# Fitting a helical minibinder to a YodL-like protein

The binder covered a patch of the YodL-like protein from Hungatella where helices, a strand and loops brought several aromatic side chains together with an isoleucine and some acidic and amide groups.

Target sequence: MVGIRVRDGIVEYFGNLAGYVEGESAVIDTIFENEVLKRYLEEKKGLHVVWENGVYDRLAAGVQAGEREGKRFKDCRIYQIKAEALPEKKFLDYAVLKKDYGEPERTDYRMVYQSQMDTNDLEEIYDRFDRSYEELPSGFSGRPISISDIIELYDSSGSQFYYVDHYGFEQVPFEKGQIEAFSCQEPATI

Starting binder, 65 residues: MKKNLSKKEIRQAQFEKLMQILSMQIQNILAQMKKGNLSGKEISSIKQQVEDAIEFFKMIKEKFQ

Backbone model:
């Protein structure tokens, strides 16, 4: 298809960055929703299309920063502790959390942000989300970043997770958790 | 649930964003043309970018008829 391409995990639509490939899915900005693009990705590339707001702006910002520095920045996710998690775990210094409860548990958290950044610097990322609600980046659905939040930086080689602590960041194990109840085998029926 | 924006408001915002993207494509083409001493490959690339902008504008037109 002329004008529609997948290059280095980026989906281009007539000269514009429309989305990216993640696993077996193509994550495409909703502003580019159309049947030609959908059929191309599903039928010619075998990718499941996921429509998401804010993708174009994130890609455009990432490409600009990457071209300027000659580097490709990692993708970023931000997780915040759920309202239903134990109150005693909320806003805890990492040392206290680890002593009393162990490492942060993926099941206590929800993802509140996913985007490519134009930086891999954790302090710079923190500063962008340490704002009033009106000033938080587009696509962020959480409260302003604070202690106990987790920043993930990832690319095709893997993920690194960082617990926001009182005076910085602590790298933590925070694997994509197994939800034991949901990892059970579904019945082998039709 | 959550219906912060009406369907019409979402369509208007999408249209405006797509028109901004098209405007940026056109400005990039103009900036490349001002470079001077363009190679045959650069000229071919600029022509393809013009064709891309035409097709992108057609998609906008069709999406918001």
């Amino acid at each position: 298809m002329v004008g529609i391409r997948v290059r280095d995990g980026i989906v281009e639509y007539f000269g514009n960055l429309a989305g990216y490939v993640e696993g077996e899915s193509a994550v495409i900005d909703t502003i580019f929703e159309n049947e030609v693009l959908k059929r191309y990705l599903e039928e010619k590339k075998g990718l499941h299309v996921v429509w998401e707001n804010g993708v174009y702006d994130r890609l455009a910002a990432g490409v600009q920063a990457g071209e300027r520095e000659g580097k490709r920045f990692k993708d970023c996710r931000i997780y915040q502790i759920k309202a239903e998690a134990l109150p005693e775990k909320k806003f805890l210094d990492y040392a206290v959390l680890k002593k009393d409860y162990g490492e942060p548990e993926r099941t206590d958290y929800r993802m509140v942000y996913q985007s490519q950044m134009d930086t891999n610097d954790l302090e710079e990322i923190y500063d962008r989300f340490d704002r009033s609600y009106e000033e938080l980046p587009s696509g962020f659905s959480g409260r302003p970043i604070s202690i106990s939040d987790i920043i993930e930086l990832y690319d095709s080689s893997g993920s690194q997770f960082y617990y926001v602590d009182h005076y910085g960041f602590e790298q933590v194990p925070f694997e994509k958790g197994q939800i034991e109840a949901f990892s059970c085998q579904e019945p082998a029926t039709i | 649930m959550k219906k912060n924006l009406s369907k019409k408001e979402i369509r208007q915002a999408q249209f405006e964003k797509l028109m901004q993207i098209l405007s940026m494509q056109i400005q990039n083409i103009l900036a490349q043309m001002k470079k001077g001493n363009l190679s045959g490959k650069e000229i071919s690339s600029i022509k393809q970018q013009v064709e891309d902008a035409i097709e992108f504008f057609k998609m906008i037109k069709e999406k918001f008829q």

The binder's first helix lay against target Ile31, Tyr56 and Asn16, and its second against target Tyr13, Phe14 and Phe32. Each step modified the running best, initially this design. All structures and binding outcomes were computed predictions, not measurements.

## Step 1: Phe24, Pro52, Arg56

Phenylalanine went in place of Met24, proline in place of Asp52 and arginine in place of Phe56. Met24 had grazed target Tyr56, Asp52 had touched target Phe14, and Phe56 target Tyr13 and Phe32. Relative to the running best, this made a far poorer predicted binder. No reliable pose emerged; proline may have disrupted the helix, and arginine probably suited the aromatic patch poorly.

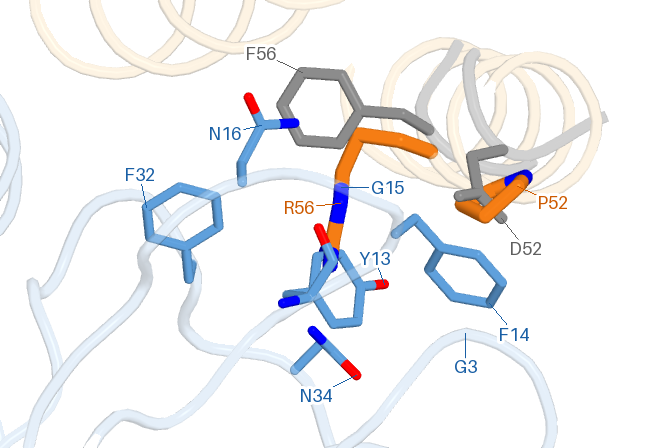
Arg56 and Pro52 (orange, old side chains gray) overlaid on the earlier pose, near target Tyr13, Phe14 and Phe32 (blue). Throughout, dashed lines are the polar contacts of just the one model drawn; the text counts only contacts that most of the models share.

## Step 2: Glu18, Tyr56

Glutamate went in place of Leu18, which had touched target Ile31, and tyrosine in place of Phe56, the partner of target Tyr13 and Phe32. The replacements reduced predicted affinity. The binder shifted, its Glu18 hydrogen-bonding to target Tyr13 and its new tyrosine meeting target Tyr13 and Phe14. Lost contacts with target Tyr56 and Asp57 may have outweighed these gains.

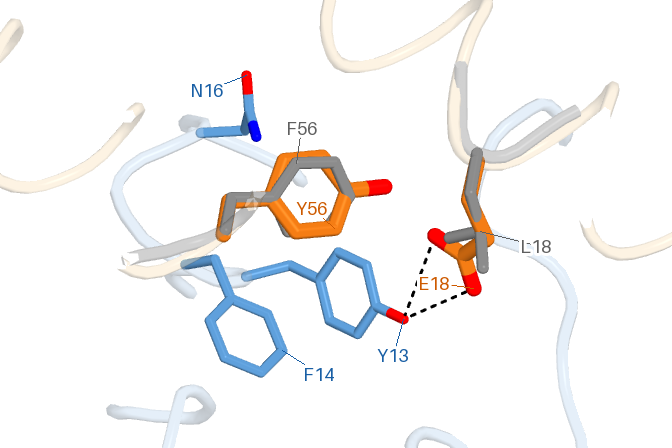
Binder Tyr56 and Glu18 near target Tyr13, Phe14 and Asn16, with the old binder overlaid on the new pose.

## Step 3: Ala21, Thr25

Alanine went in place of Ile21 and threonine in place of Gln25. Ile21 had rested on target Tyr56, while Gln25 had hydrogen-bonded to the target's Phe14 backbone and Asn16. Predicted binding was far inferior to the running best. The binder found no convincing placement, perhaps because the shorter side chains could not reach those partners.

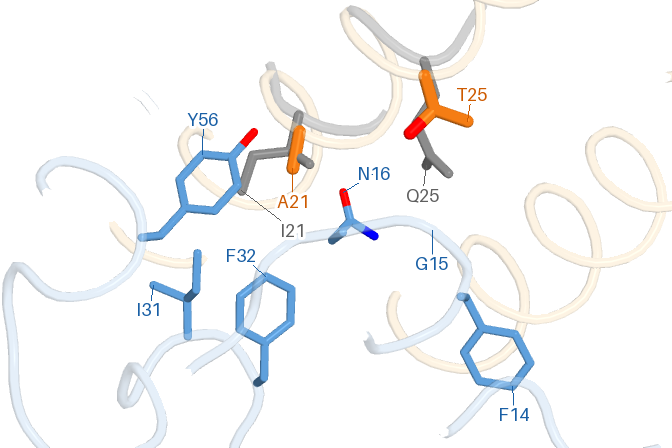
Ala21 and Thr25 near target Phe14, Asn16 and Tyr56.

## Step 4: Tyr25, Met48, Ile56

Tyrosine went in place of the hydrogen-bonding Gln25, methionine in place of Gln48, which had brushed target Val2, and isoleucine in place of Phe56 on the aromatic patch. Versus the running best, the variant was predicted to bind far worse. Its pose was uncertain, and losing either the amide or the ring could have been responsible.

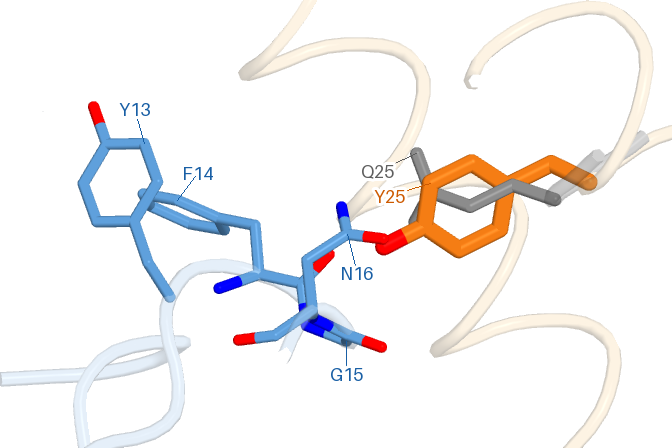
Tyr25 overlaid on the earlier pose, near target Phe14 and Asn16.

## Step 5: Met14, Met18, Ile52

Methionine went in place of both Gln14 and Leu18, and isoleucine in place of Asp52. Gln14 had skimmed target Thr30 and Ile31, Leu18 had leaned on target Ile31, and Asp52 on target Phe14. This left a weaker predicted binder. Without a dependable pose, contacts could not explain why.

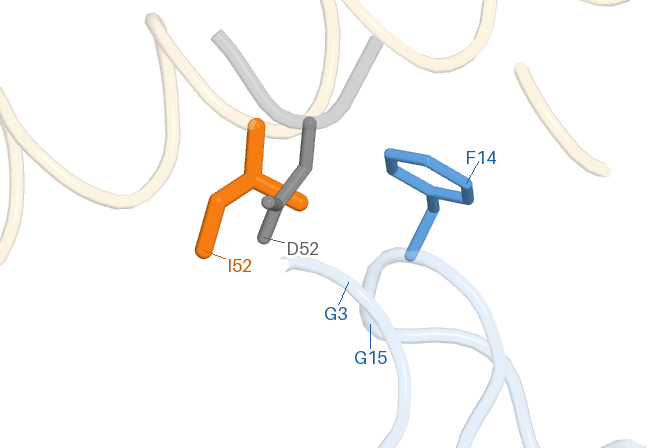
Ile52 near target Gly3, Phe14 and Gly15.

## Step 6: Ile25, Asn63

Isoleucine went in place of Gln25 and asparagine in place of Lys63, which had hydrogen-bonded to the target backbone at Phe14 and Glu33, respectively. Relative to the running best, the modelled binder was far poorer. No pose was trustworthy. Isoleucine's side chain cannot hydrogen-bond, a plausible cause, though not one tested alone.

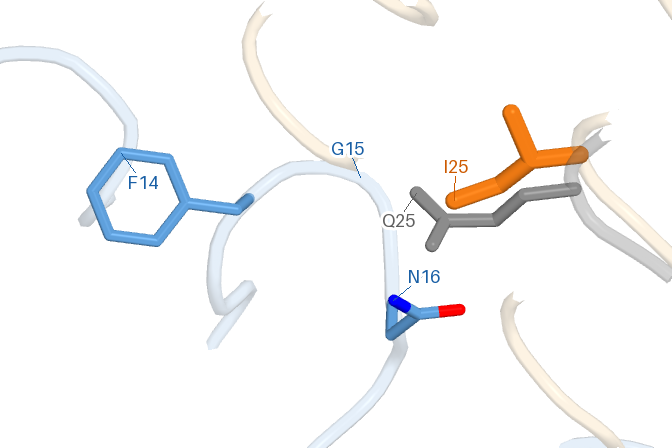
Ile25 overlaid on the earlier pose, near target Phe14, Gly15 and Asn16.

## Step 7: Val17, His63

Valine went in place of Lys17, which had touched target Ile31 and formed a salt bridge with target Asp57, and histidine in place of Lys63, the partner of target Glu33. The pair was roughly neutral for predicted affinity and was not kept. Val17 still met target Ile31, but both lysines' polar links vanished, as did Gln25's bond to target Asn16. New contacts from binder Gln14 and Ile21 may have compensated.

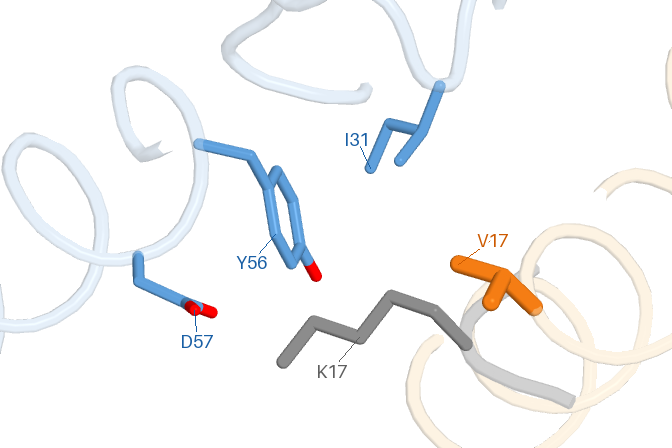
Val17 near target Ile31, Tyr56 and Asp57.

## Step 8: Ile14, Met43

Isoleucine went in place of Gln14, at the fringe of target Thr30 and Ile31, and methionine in place of Ile43, which had no lasting contact. Predicted binding was on par with the running best, which stayed unchanged. Ile14 settled against target Ile31 and packing grew elsewhere, perhaps offset by the loss of Lys63's hydrogen bond.

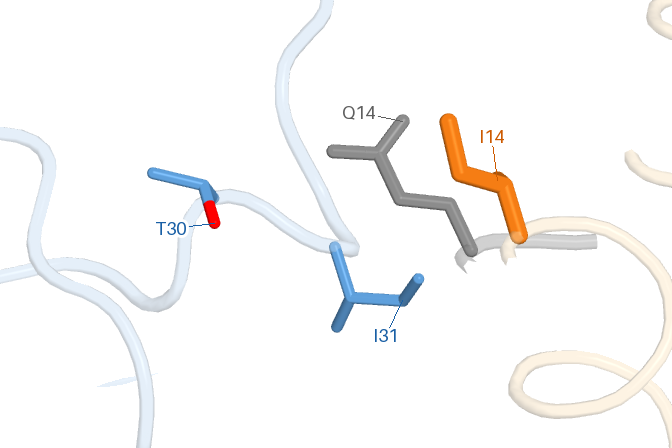
Ile14 near target Thr30 and Ile31.

## Step 9: Met21, Lys25

Methionine went in place of Ile21, beside target Tyr56, and lysine in place of Gln25, the link to target Phe14 and Asn16. Versus the running best, modelled binding was far worse. No clear pose formed. Lysine cannot accept hydrogen bonds as an amide does, and flexible methionine may have fitted less snugly.

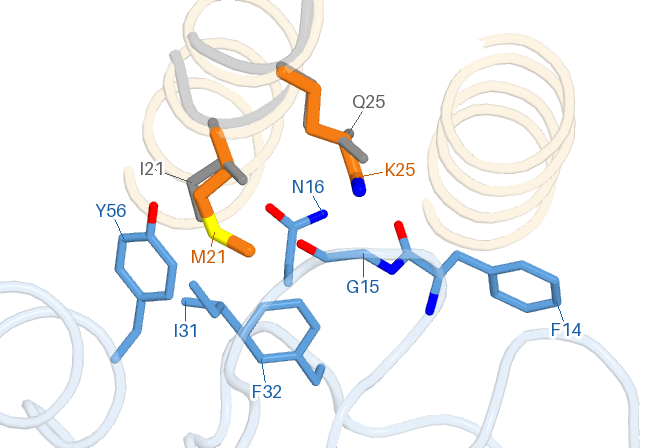
Met21 and Lys25 overlaid on the earlier pose, near target Phe14, Asn16 and Tyr56.

## Step 10: His55, Gln56

Histidine went in place of Glu55, which had lain against target Phe14, and glutamine in place of Phe56, against target Tyr13 and Phe32. This left the binder weaker in prediction. Its placement was unresolved; polar glutamine was probably a poor substitute for a ring among aromatics.

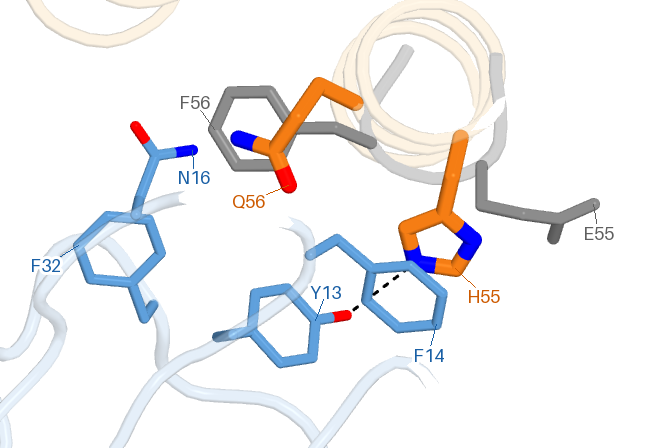
Gln56 and His55 near target Tyr13, Phe14 and Phe32.

## Step 11: Met17, Tyr21, His63

Methionine went in place of Lys17, tyrosine in place of Ile21 and histidine in place of Lys63, whose partners had included target Asp57, Tyr56 and Glu33, respectively. Relative to the running best, this gave a far poorer predicted binder, with no credible pose. Since both lysines had been replaceable in step 7, suspicion fell on the bulky tyrosine.

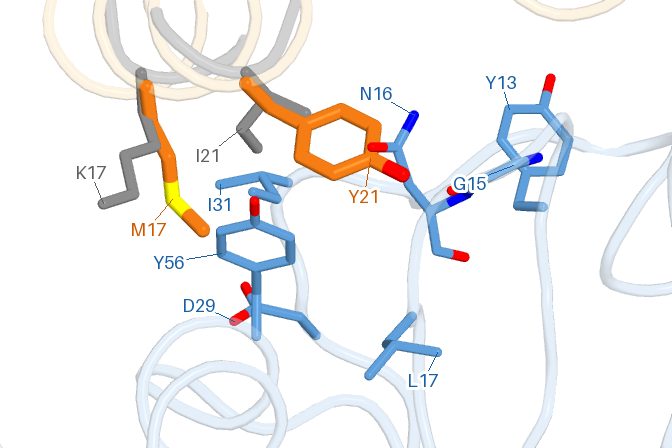
Tyr21 and Met17 overlaid on the earlier pose, near target Asn16, Ile31 and Tyr56.

## Step 12: Asn52, Asp55

Asparagine went in place of Asp52 and aspartate in place of Glu55, both neighbours of target Phe14. The replacements enhanced predicted affinity, and the variant became the running best. Both still touched that ring, now joined by binder Phe56 and Met59, while Ile21 reached target Phe32. Removing one charge and shortening another acidic side chain may have allowed closer packing.

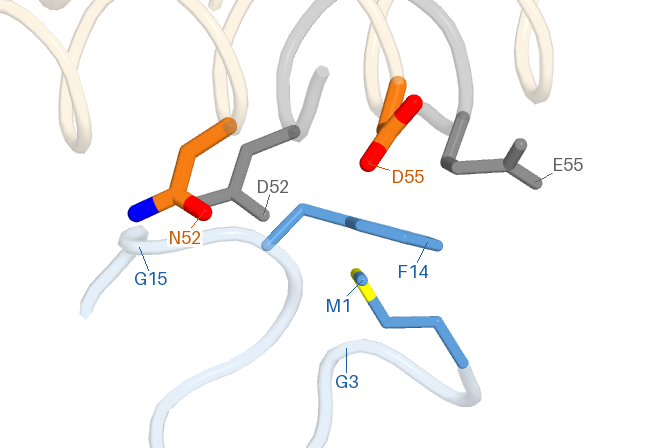
Asn52 and Asp55 near target Met1, Phe14 and Gly15.

## Step 13: Phe18, Ala21, Asn56

Phenylalanine went in place of Leu18, alanine in place of Ile21 and asparagine in place of Phe56. Together, the old residues had covered target Phe14, Asn16, Ile31, Phe32 and Tyr56. Computed binding was far inferior to the running best. The binder adopted a different pose, against target Ser141 through Pro144, presumably because its hydrophobic face no longer matched the original site.

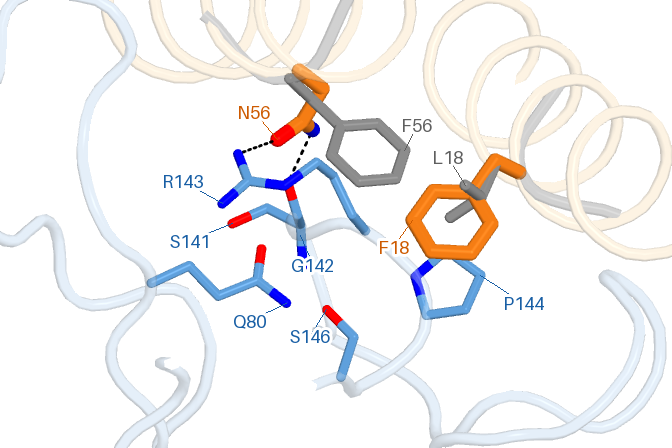
Asn56 and Phe18 near target Ser141, Arg143 and Pro144, with the old binder overlaid on the new pose.

## Step 14: Phe38, Gly55, Phe59

Phenylalanine went in place of both Leu38 and Met59, and glycine in place of Asp55. Leu38, in a loop, had no consistent contact; the others had touched target Phe14. Versus the running best, the variant was predicted to bind better, and all three replacements were carried forward. Phe59 packed against target Tyr13, Phe32 and Asn34, Gly55 only grazed target Phe14, and Phe38 stayed unengaged. The ring at 59 probably helped, though shedding the charge at 55 may have too.

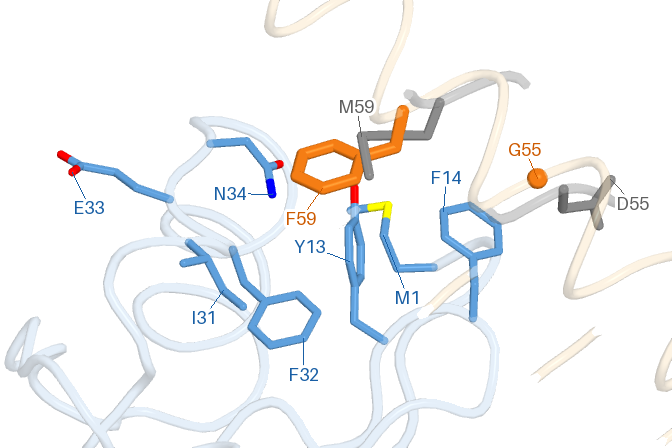
Phe59 and Gly55 near target Tyr13, Phe14, Phe32 and Asn34.

## Step 15: Asp52, Glu55, Met59

Aspartate went in place of Asn52 and glutamate in place of Gly55, both near target Phe14, with methionine in place of Phe59, against target Tyr13, Phe32 and Asn34. This left a far weaker predicted binder. Both acids touched target Phe14, and Met59 missed target Phe32. The variant was simply the starting design plus Phe38, suggesting that the gains had come from the second helix.

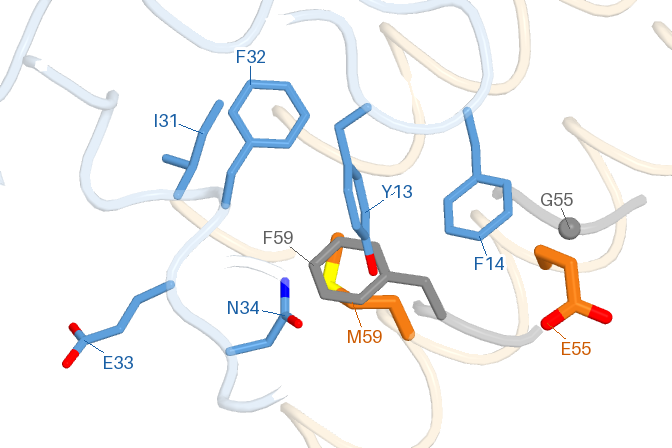
Met59 and Glu55 near target Tyr13, Phe14 and Phe32.

## Step 16: Gly4, Leu21, Gly37

Glycine went in place of Asn4 and Asn37, loop residues without steady contacts, and leucine in place of Ile21, against target Asn16 and Tyr56. Relative to the running best, the modelled binder was poorer. Leu21 kept those partners and added target Phe32, while Gln25 lost its bond to target Asn16. That loss had been tolerated in step 7, so altered shape or looser loops may also have mattered.

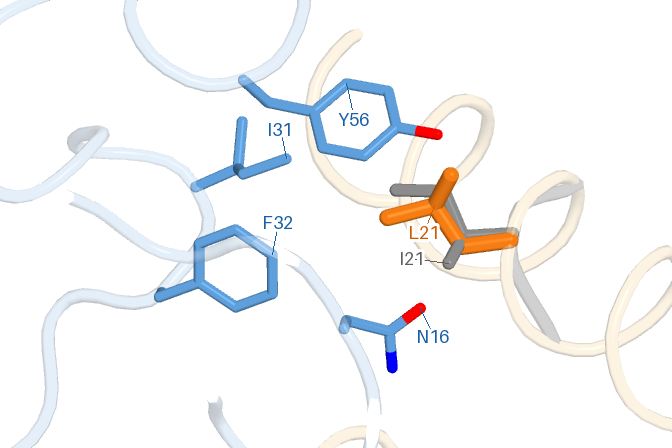
Leu21 near target Asn16, Phe32 and Tyr56, with the old binder overlaid on the new pose.

## Step 17: Leu21, Tyr56, Leu59

Leucine went in place of both Ile21 and Phe59, and tyrosine in place of Phe56. Ile21 had touched target Asn16 and Tyr56, and the rings target Tyr13, Phe14, Phe32 and Asn34. The replacements greatly reduced predicted affinity. The pose shifted: the new tyrosine hydrogen-bonded to target Asn16, and Asn52's backbone to target Phe14 and Asn16, while Gln25 lost its bonds. The added hydroxyl may have favored a poorer alignment, as the pose had also moved in step 2.

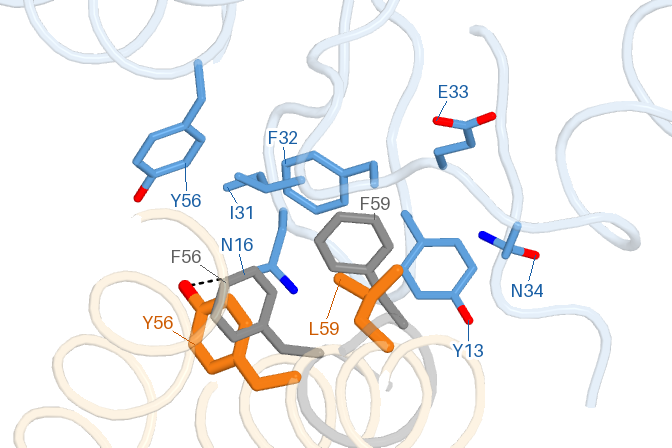
Binder Leu59 and Tyr56 near target Tyr13, Asn16 and Phe32, with the old binder overlaid on the new pose.

## The overall best design

The best design came from step 14 and carried Phe38, Asn52, Gly55 and Phe59. It was predicted to bind far better than the start, with moderate confidence in its interface.

Final sequence: MKKNLSKKEIRQAQFEKLMQILSMQIQNILAQMKKGNFSGKEISSIKQQVENAIGFFKFIKEKFQ

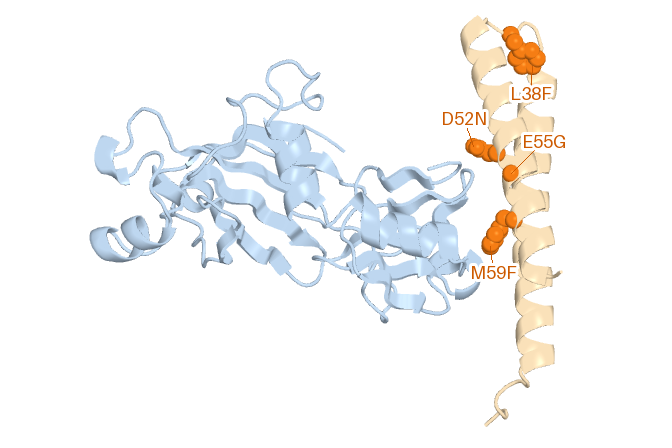
The final complex, with the target pale blue, the binder pale orange and side chains differing from the start as orange spheres.

## What this target wants

On the second helix, the predictions favored phenylalanines at binder positions 56 and 59, covering target Tyr13, Phe14 and Phe32, with uncharged, compact Asn52 and Gly55 beside target Phe14. On the first, they favored Leu18 against target Ile31, the branched Ile21 against target Tyr56, and Gln25's amide bonded to the target's Phe14 backbone and Asn16. The polar links from binder Lys17 and Lys63 appeared more dispensable.

The predictions argued against acids crowding target Phe14, against polar, charged or aliphatic residues at binder position 56, and against reshaping Ile21 or replacing Gln25. Because replacements always came in groups, each single-position preference remained an inference.